Side-chain edits to a nanobody against ribosomal protein uS7

The target was small ribosomal subunit protein uS7 from Gammaproteobacteria: MPRRRVVAKREVLPDPKFHNIGLAKFINVIMKDGKKSVAEKITYGALDSVANSKGTDGLEAFQKAIENISPMVEVKSRRVGGATYQVPVEVRPERRIALAMRWLVEASRKRGEKSMGMRLAGEIADAFENKGTAVKKKEDTHRMAEANKAFSHFRF

The starting nanobody, numbered sequentially along its chain like the target, was: EVQLQASGGGLVQPGGSLRLSCAASGINISDYVVSWYRQAPGKQREVVATITRGGKTYYQDSVEGRFTISRDMAKNTVYLQMNSLKPEDTAVYFCNAQHEDLPFEGYWGQGTQVTVSS

Predicted structure:
């Protein structure tokens, strides 16, 4: 295999409200134009809304939502003998969480509610119930991997 | 089983020094972001100092220059050297370790009491 460039990891401190690195990473994912305080307000407001509507701790609801969105397998394109195949591969644990956060933000932004805070809250609440667009992205990703399981030995 | 054992608290006079220790078992602290928190009576728990996986340190403004966070990888232990202690530093101190790559994996130590009074 060709050597991949190793990108230096950005150090992430726990967030100021929940003291959680996972939430701090999510705030960085949802942030636009370096506006961290706006991203924090959106995120904390969404967690408060979900906590009120679900009667649970907001951080726990967020963690469950991320778990429900996190994929175990995905497909990658591989060229073998002049043909290209979609090859199922296991997703590394840290990438599972990164994909889940990205899909949560993308799904939230496509919702119809008036503010990003309300859109994020709705998607988290849906994902907490194992529903919604981000969970469907996970399910579709798993379905694609299953449909291509005959090519699993091309991973090597 | 993962454990964080915080120790080194006690009673000191203003201007005194203490060294807190957070000894870890069941994890390797080199994979974790380790922080010291404190909680005074009737107040919320607040971050005091953090050491990242890469060894970079961060301090709350009120303790910068007086407190030093450090680690000993061979002993799997994080320290908080507290100098020039003030009555305002009186609190229960806790250590916390969070995995940088698995960010919902985290652990809290038991508290150790620091009391600064004449």
């Amino acid at each position: 295999m060709p050597r991949r460039r190793v990108v230096a990891k950005r150090e992430v401190l726990p967030d100021p409200k929940f003291h959680n690195i996972g939430l701090a990473k999510f705030i960085n994912v949802i942030m636009k134009d370096g506006k961290k305080s706006v991203a924090e307000k959106i995120t904390y407001g969404a967690l408060d809304s979900v906590a009120n509507s679900k009667g649970t701790d907001g951080l726990e609801a967020f963690q469950k939502a991320i778990e429900n969105i996190s994929p175990m397998v995905e497909v990658k394109s591989r060229r073998v003998g002049g043909a290209t195949y979609q090859v199922p591969v296991e997703v590394r644990p840290e990438r599972r969480i990164a994909l889940a956060m990205r899909w949560l933000v993308e799904a939230s932004r496509k919702r119809g509610e008036k503010s990003m805070g309300m859109r994020l809250a709705g998607e988290i609440a849906d994902a907490f119930e194992n529903k919604g667009t981000a969970v469907k992205k996970k399910e579709d990703t798993h379905r694609m991997a299953e449909a291509n399981k005959a090519f699993s030995h091309f991973r090597f | 089983e993962v454990q964080l054992q915080a120790s080194g608290g006690g009673l000191v006079q203003p201007g005194g020094s203490l060294r807190l220790s957070c000894a870890a078992s069941g994890i390797n602290i080199s994979d974790y972001v380790v922080s010291w928190y404190r909680q005074a009576p009737g107040k919320q728990r607040e971050v005091v100092a953090t050491i990242t996986r890469g060894g970079k340190t961060y301090y709350q403004d009120s303790v910068e220059g007086r407190f030093t966070i450090s680690r000993d990888m061979a002993k799997n232990t994080v320290y908080l050297q507290m100098n020039s202690l003030k009555p305002e530093d009186t609190a229960v101190y806790f250590c916390n370790a969070q995995h940088e790559d698995l960010p919902f994996e985290g652990y809290w130590g038991q508290g150790t009491q620091v009391t600064v009074s004449s």

All structures and effects on binding described here are predictions, not measurements.

The first mutant was Q98->F + D101->N + L102->V + F104->H, all in CDR3. Q98 had hydrogen-bonded to the target backbone at H19 and I21, D101 had grazed target E94 and I97, L102 had rested on P93, and F104 had nestled among G22, F62, Q63, I66 and M101. Predicted binding was far weaker, with no reliable pose. Losing both hydrogen bonds and nonpolar packing may explain this.

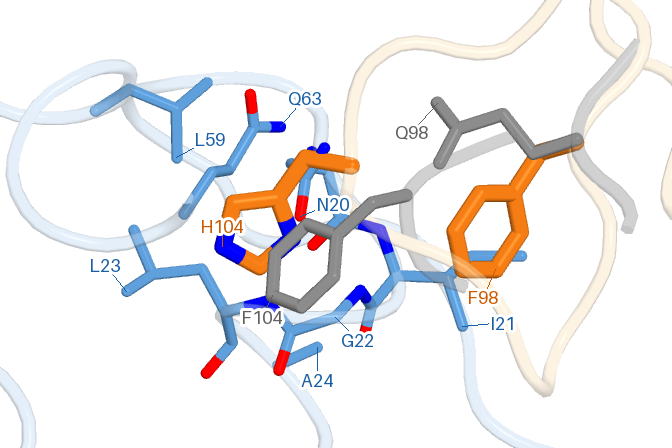
F104->H and Q98->F overlaid on the earlier pose near target I21, G22 and Q63, with old side chains gray, new ones orange and target residues blue. Throughout, dashed lines are the polar contacts of just the one model drawn; only those that persist from model to model count as bonds in the text.

G54->Y replaced a CDR2 glycine that scarcely reached target E11. The ranking was essentially unchanged. Tyrosine lay against E11 without evident benefit, and the starting design remained the current lead.

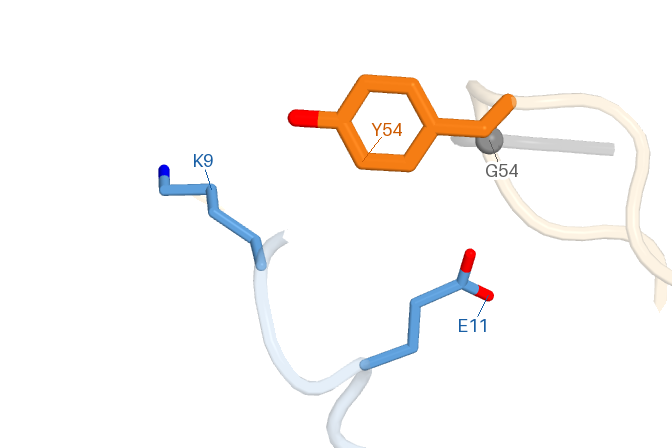
G54->Y beside target K9 and E11.

V33->L lengthened a CDR1 side chain resting on target I21. The mutant ranked far better and became the current lead. Leucine reached both I21 and P14, probably covering more nonpolar surface, although binder T50 drew away from target L13.

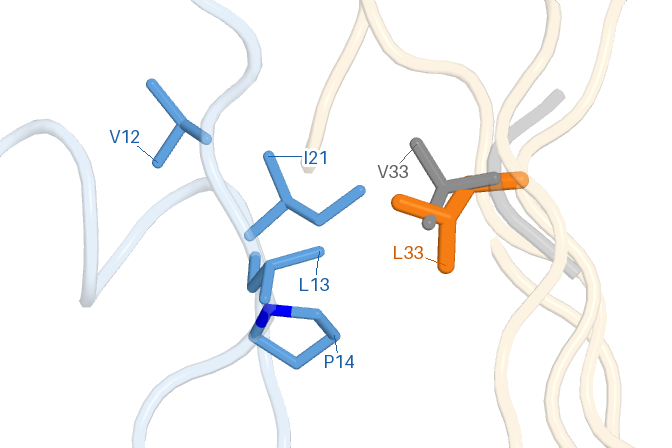
V33->L near target P14 and I21.

Next came Y58->R + P103->A. In CDR2, Y58 had hydrogen-bonded to target E11 and leaned on L13, while CDR3's P103 had fitted against I21, G22 and I97. This pair was predicted to diminish binding. Both replacements made only glancing contact, and binder E100 now approached the like-charged target E11, so lost packing and repulsion may both have contributed.

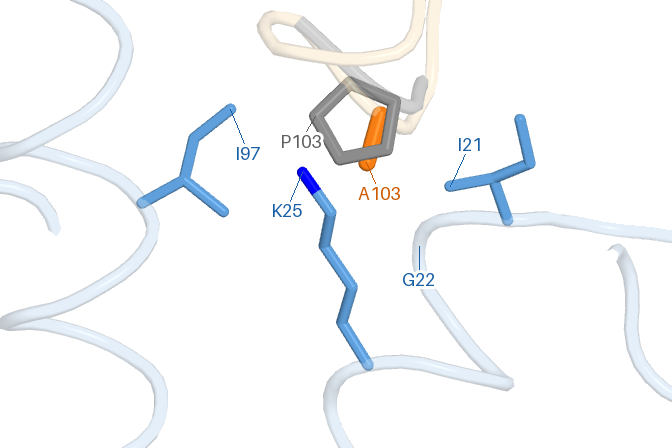
P103->A near target I21, G22 and I97.

I29->V + L33->V + Y58->M + L102->I altered CDR1's I29, which had no lasting target contact, and the residues touching target P14 and I21 (L33), E11 and L13 (Y58), and P93 (L102). It came out behind in the prediction. V33 kept only I21, M58 moved onto P14, I102 lost contact and P103 left I97. These losses apparently outweighed new contacts from binder V47 and T50 to target H19 and from G54 to E11.

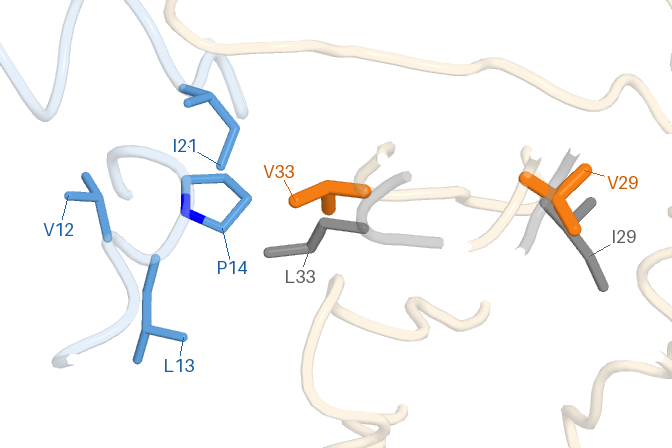
L33->V and I29->V, with target P14 and I21.

G54->A + P103->R changed the glycine near target E11 and the proline against I21, G22 and I97. Predicted binding was much weaker. Alanine still only brushed E11, arginine merely skimmed I97, and binder E100 again neared target E11. A long, charged side chain probably suited the proline's largely nonpolar site poorly.

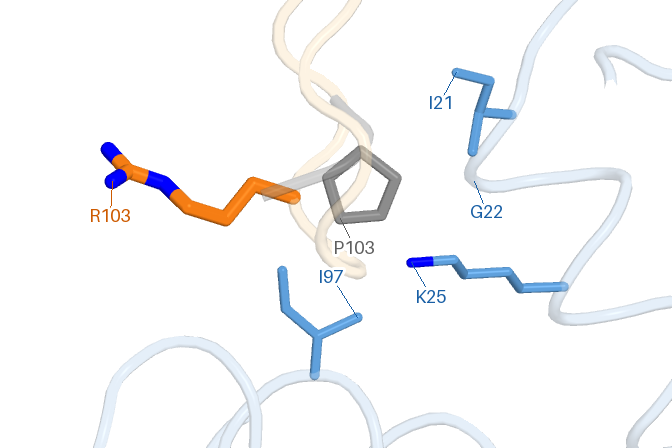
P103->R near target I21, G22 and I97.

L33->W + T52->N + Q98->Y + P103->L replaced three residues touching target I21, along with CDR2's T52, which had hydrogen-bonded to E11. The mutant ranked far worse and could not be placed confidently. Several larger side chains may have crowded I21, but no single edit could be blamed.

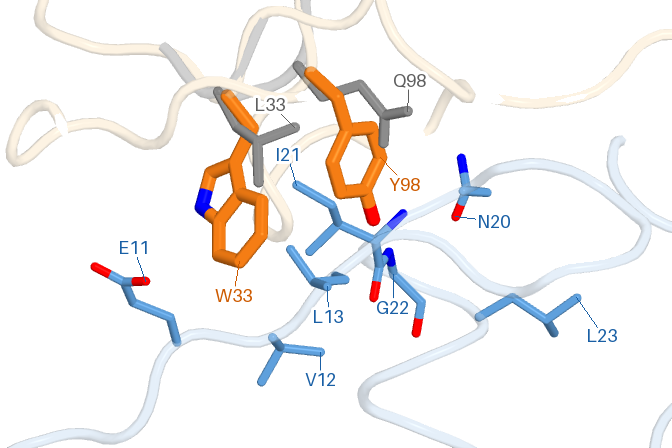
L33->W and Q98->Y overlaid on the earlier pose near target V12, L13 and I21.

T52->D + Y58->D exchanged two hydrogen-bond partners of target E11, of which Y58 also touched L13. The pair was predicted to destabilize the complex severely. No dependable pose emerged, plausibly because the aspartates repelled the glutamate.

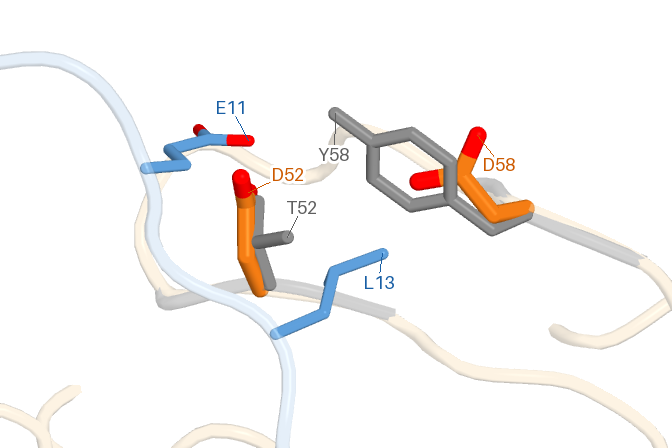
T52->D and Y58->D overlaid on the earlier pose beside target E11 and L13.

In L33->M + T50->S + K56->P + Y58->E, L33 had covered target P14 and I21, CDR2's T50 and K56 had brushed L13 and E11 respectively, and Y58 had engaged both of those. This mutant fell far behind in the prediction, without a credible pose. Added negative charge near E11 was again a possible cause, as was proline's constraint on the loop.

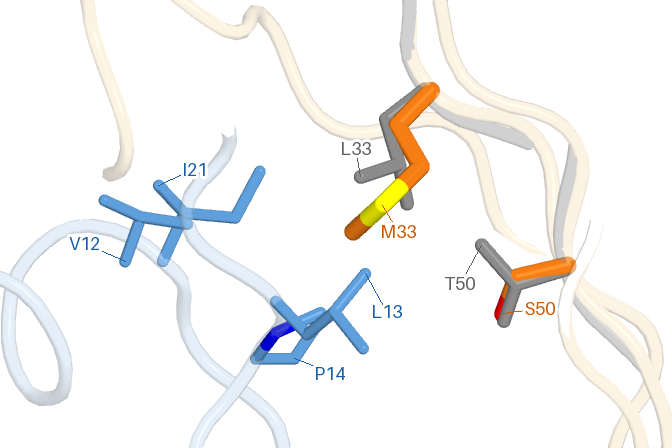
L33->M and T50->S overlaid on the earlier pose near target L13, P14 and I21.

K56->R + H99->T involved residues that only skirted target E11 and I21, respectively. It ranked worse. R56 settled on L13 as Y58 left it, and T99 remained marginal. Binder Y37 traded packing on target H19 for a hydrogen bond to the F18 backbone, while V47 and T50 engaged H19. These mixed changes did not explain the decline.

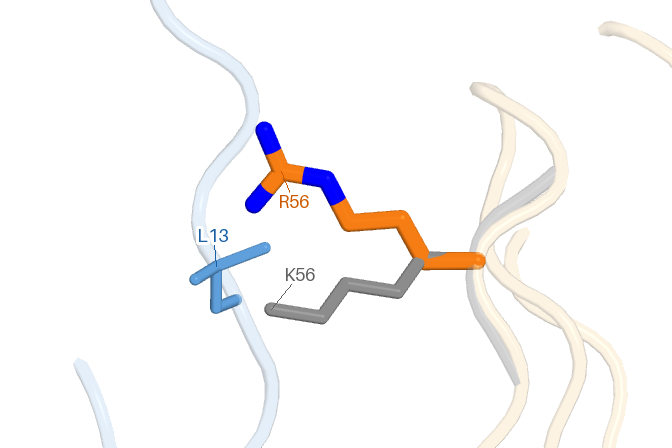
K56->R beside target L13, with the old binder overlaid on the new pose.

G54->D + E100->I + L102->N + P103->E altered the glycine near target E11, a CDR3 residue whose backbone bonded to K25, and the pair resting on P93, I21, G22 and I97. Predicted binding was far weaker, and the pose was uncertain. An acid beside E11 and polar groups on nonpolar surfaces were plausible liabilities.

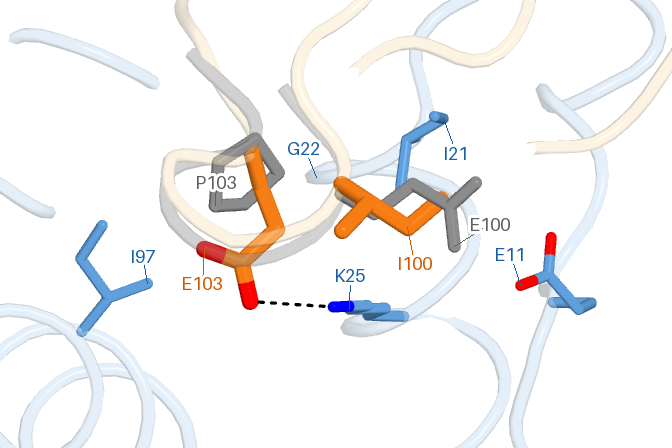
P103->E and E100->I near target E11, I21, K25 and I97.

F104->L removed the ring lying among target G22, F62, Q63, I66 and M101. The edit was predicted to diminish binding. Leucine touched Q63, I66 and I97 but lost G22, F62 and M101, suggesting that it filled this site less completely.

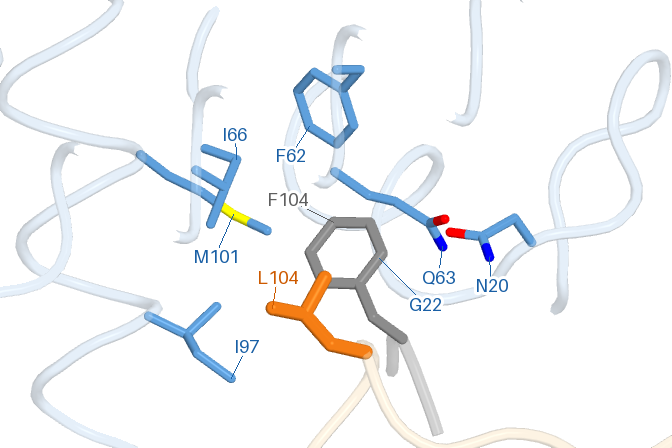
F104->L among target G22, F62, Q63, I66, I97 and M101.

L33->A + F104->L made that same edit while also trimming the leucine on target P14 and I21. The mutant ranked far worse, with no trustworthy pose. Since F104->L alone had cost less, alanine was probably too small to support the packing on I21.

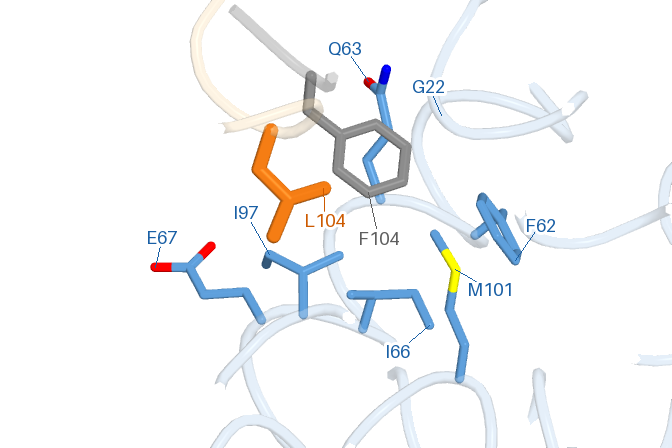
F104->L near target F62, Q63, I66 and M101.

P103->I + F104->R replaced the neighboring residues that together spanned target I21, G22, F62, Q63, I66, I97 and M101. Predicted binding was about the same, and the current lead stayed. I103 shifted onto G22, Q63 and I66, bonding to Q63 through its backbone. R104 formed salt bridges with target E60 and E67, though close to the positive K64, and binder D101 paired with target K25. The new charge pairs may have offset the lost aromatic packing.

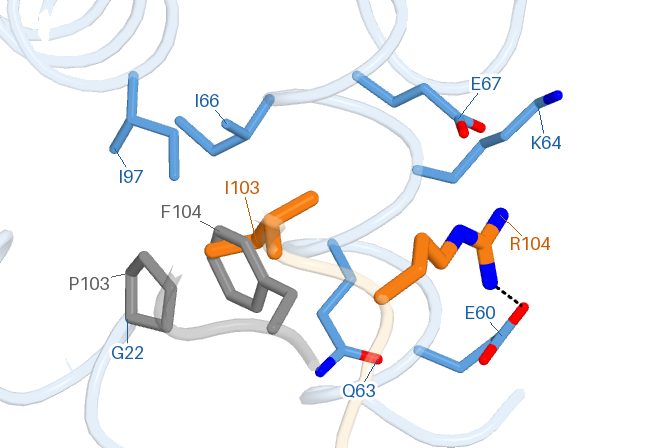
F104->R and P103->I near target E60, Q63, K64, I66 and E67.

S30->R + Y58->M + E100->Y + F104->L combined a CDR1 position lacking steady target contact with residues touching target E11 and L13 (Y58), K25 (E100) and the site around I66 (F104). It came out ahead in the prediction and became the current lead. R30 stayed clear of the target, M58 lay on P14, and L104 touched Q63, I66, E67 and I97. Y100 kept the backbone bond to K25 and packed on I21, which Q98 no longer leaned on, while binder S35, V47 and T50 engaged target H19. Because F104->L alone had ranked worse, replacing an acid with an aromatic ring at 100 was a plausible source of the gain, but it was never isolated.

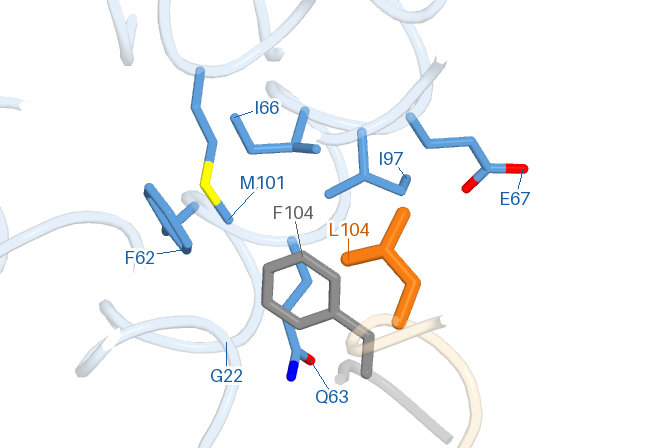
F104->L near target Q63, I66, E67 and I97.

L33->V + S35->V changed the CDR1 residues that covered target P14 and I21 and hydrogen-bonded to H19, respectively. The pair was predicted to boost binding and was carried forward. V33 retained I21, and V35 packed on H19, as did M58. Binder V47 met target F18 and Y37 bonded to its backbone, while T52 lost its packing on E11. Closer nonpolar enclosure of H19, with M58 already covering P14, may have made the longer leucine unnecessary.

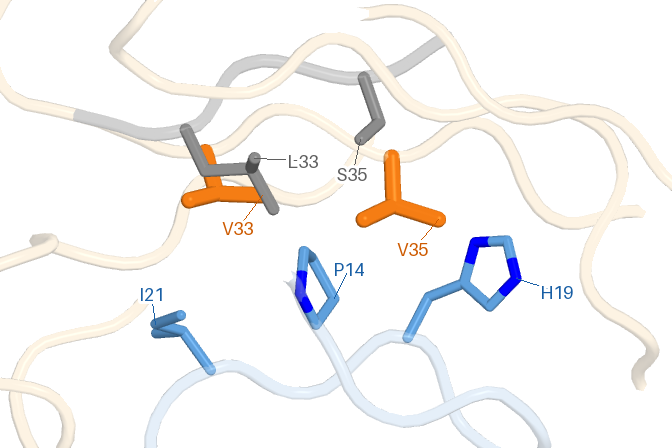
L33->V and S35->V near target P14, H19 and I21.

This mutant was the best overall, with a confidently modelled interface and far stronger predicted binding than the start. It retained S30->R + S35->V + Y58->M + E100->Y + F104->L, with position 33 back at valine: EVQLQASGGGLVQPGGSLRLSCAASGINIRDYVVVWYRQAPGKQREVVATITRGGKTMYQDSVEGRFTISRDMAKNTVYLQMNSLKPEDTAVYFCNAQHYDLPLEGYWGQGTQVTVSS

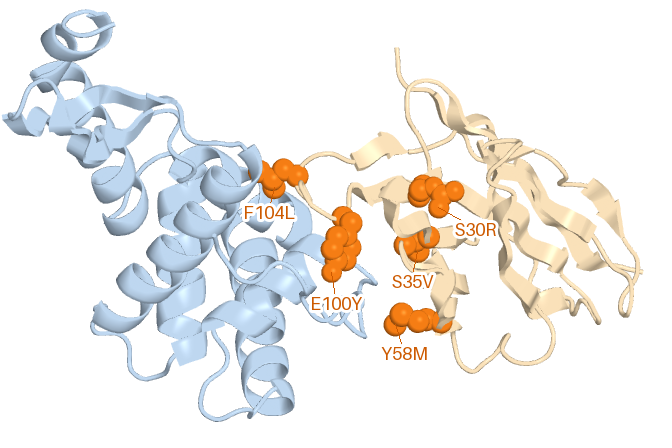
The final complex, with the target pale blue, the binder pale orange and side chains differing from the start as orange spheres.

The predictions favored a binder that gripped the target's E11 to H19 loop and the adjoining helices. Target P14, F18, H19 and I21 suited nonpolar side chains at binder positions 33, 35, 47 and 58, with valine or leucine at 33 depending on its neighbors. Hydrogen bonds came from binder Y37 to the target's F18 backbone, T50 to H19, T52 and the CDR2 backbone to E11, and Q98 to the backbone of H19 and I21. In the best design, binder Y100 spanned target E11, V12, I21 and K25, while nonpolar L102, P103 and L104 covered P93, G22, I97 and I66. Phenylalanine outranked leucine at 104 in the only direct comparison, and arginine there was tolerated alongside I103. Mostly on the evidence of combined edits, the predictions disfavored acids near target E11, alanine at binder position 33, alanine or charged residues at 103, and aromatic replacements for Q98.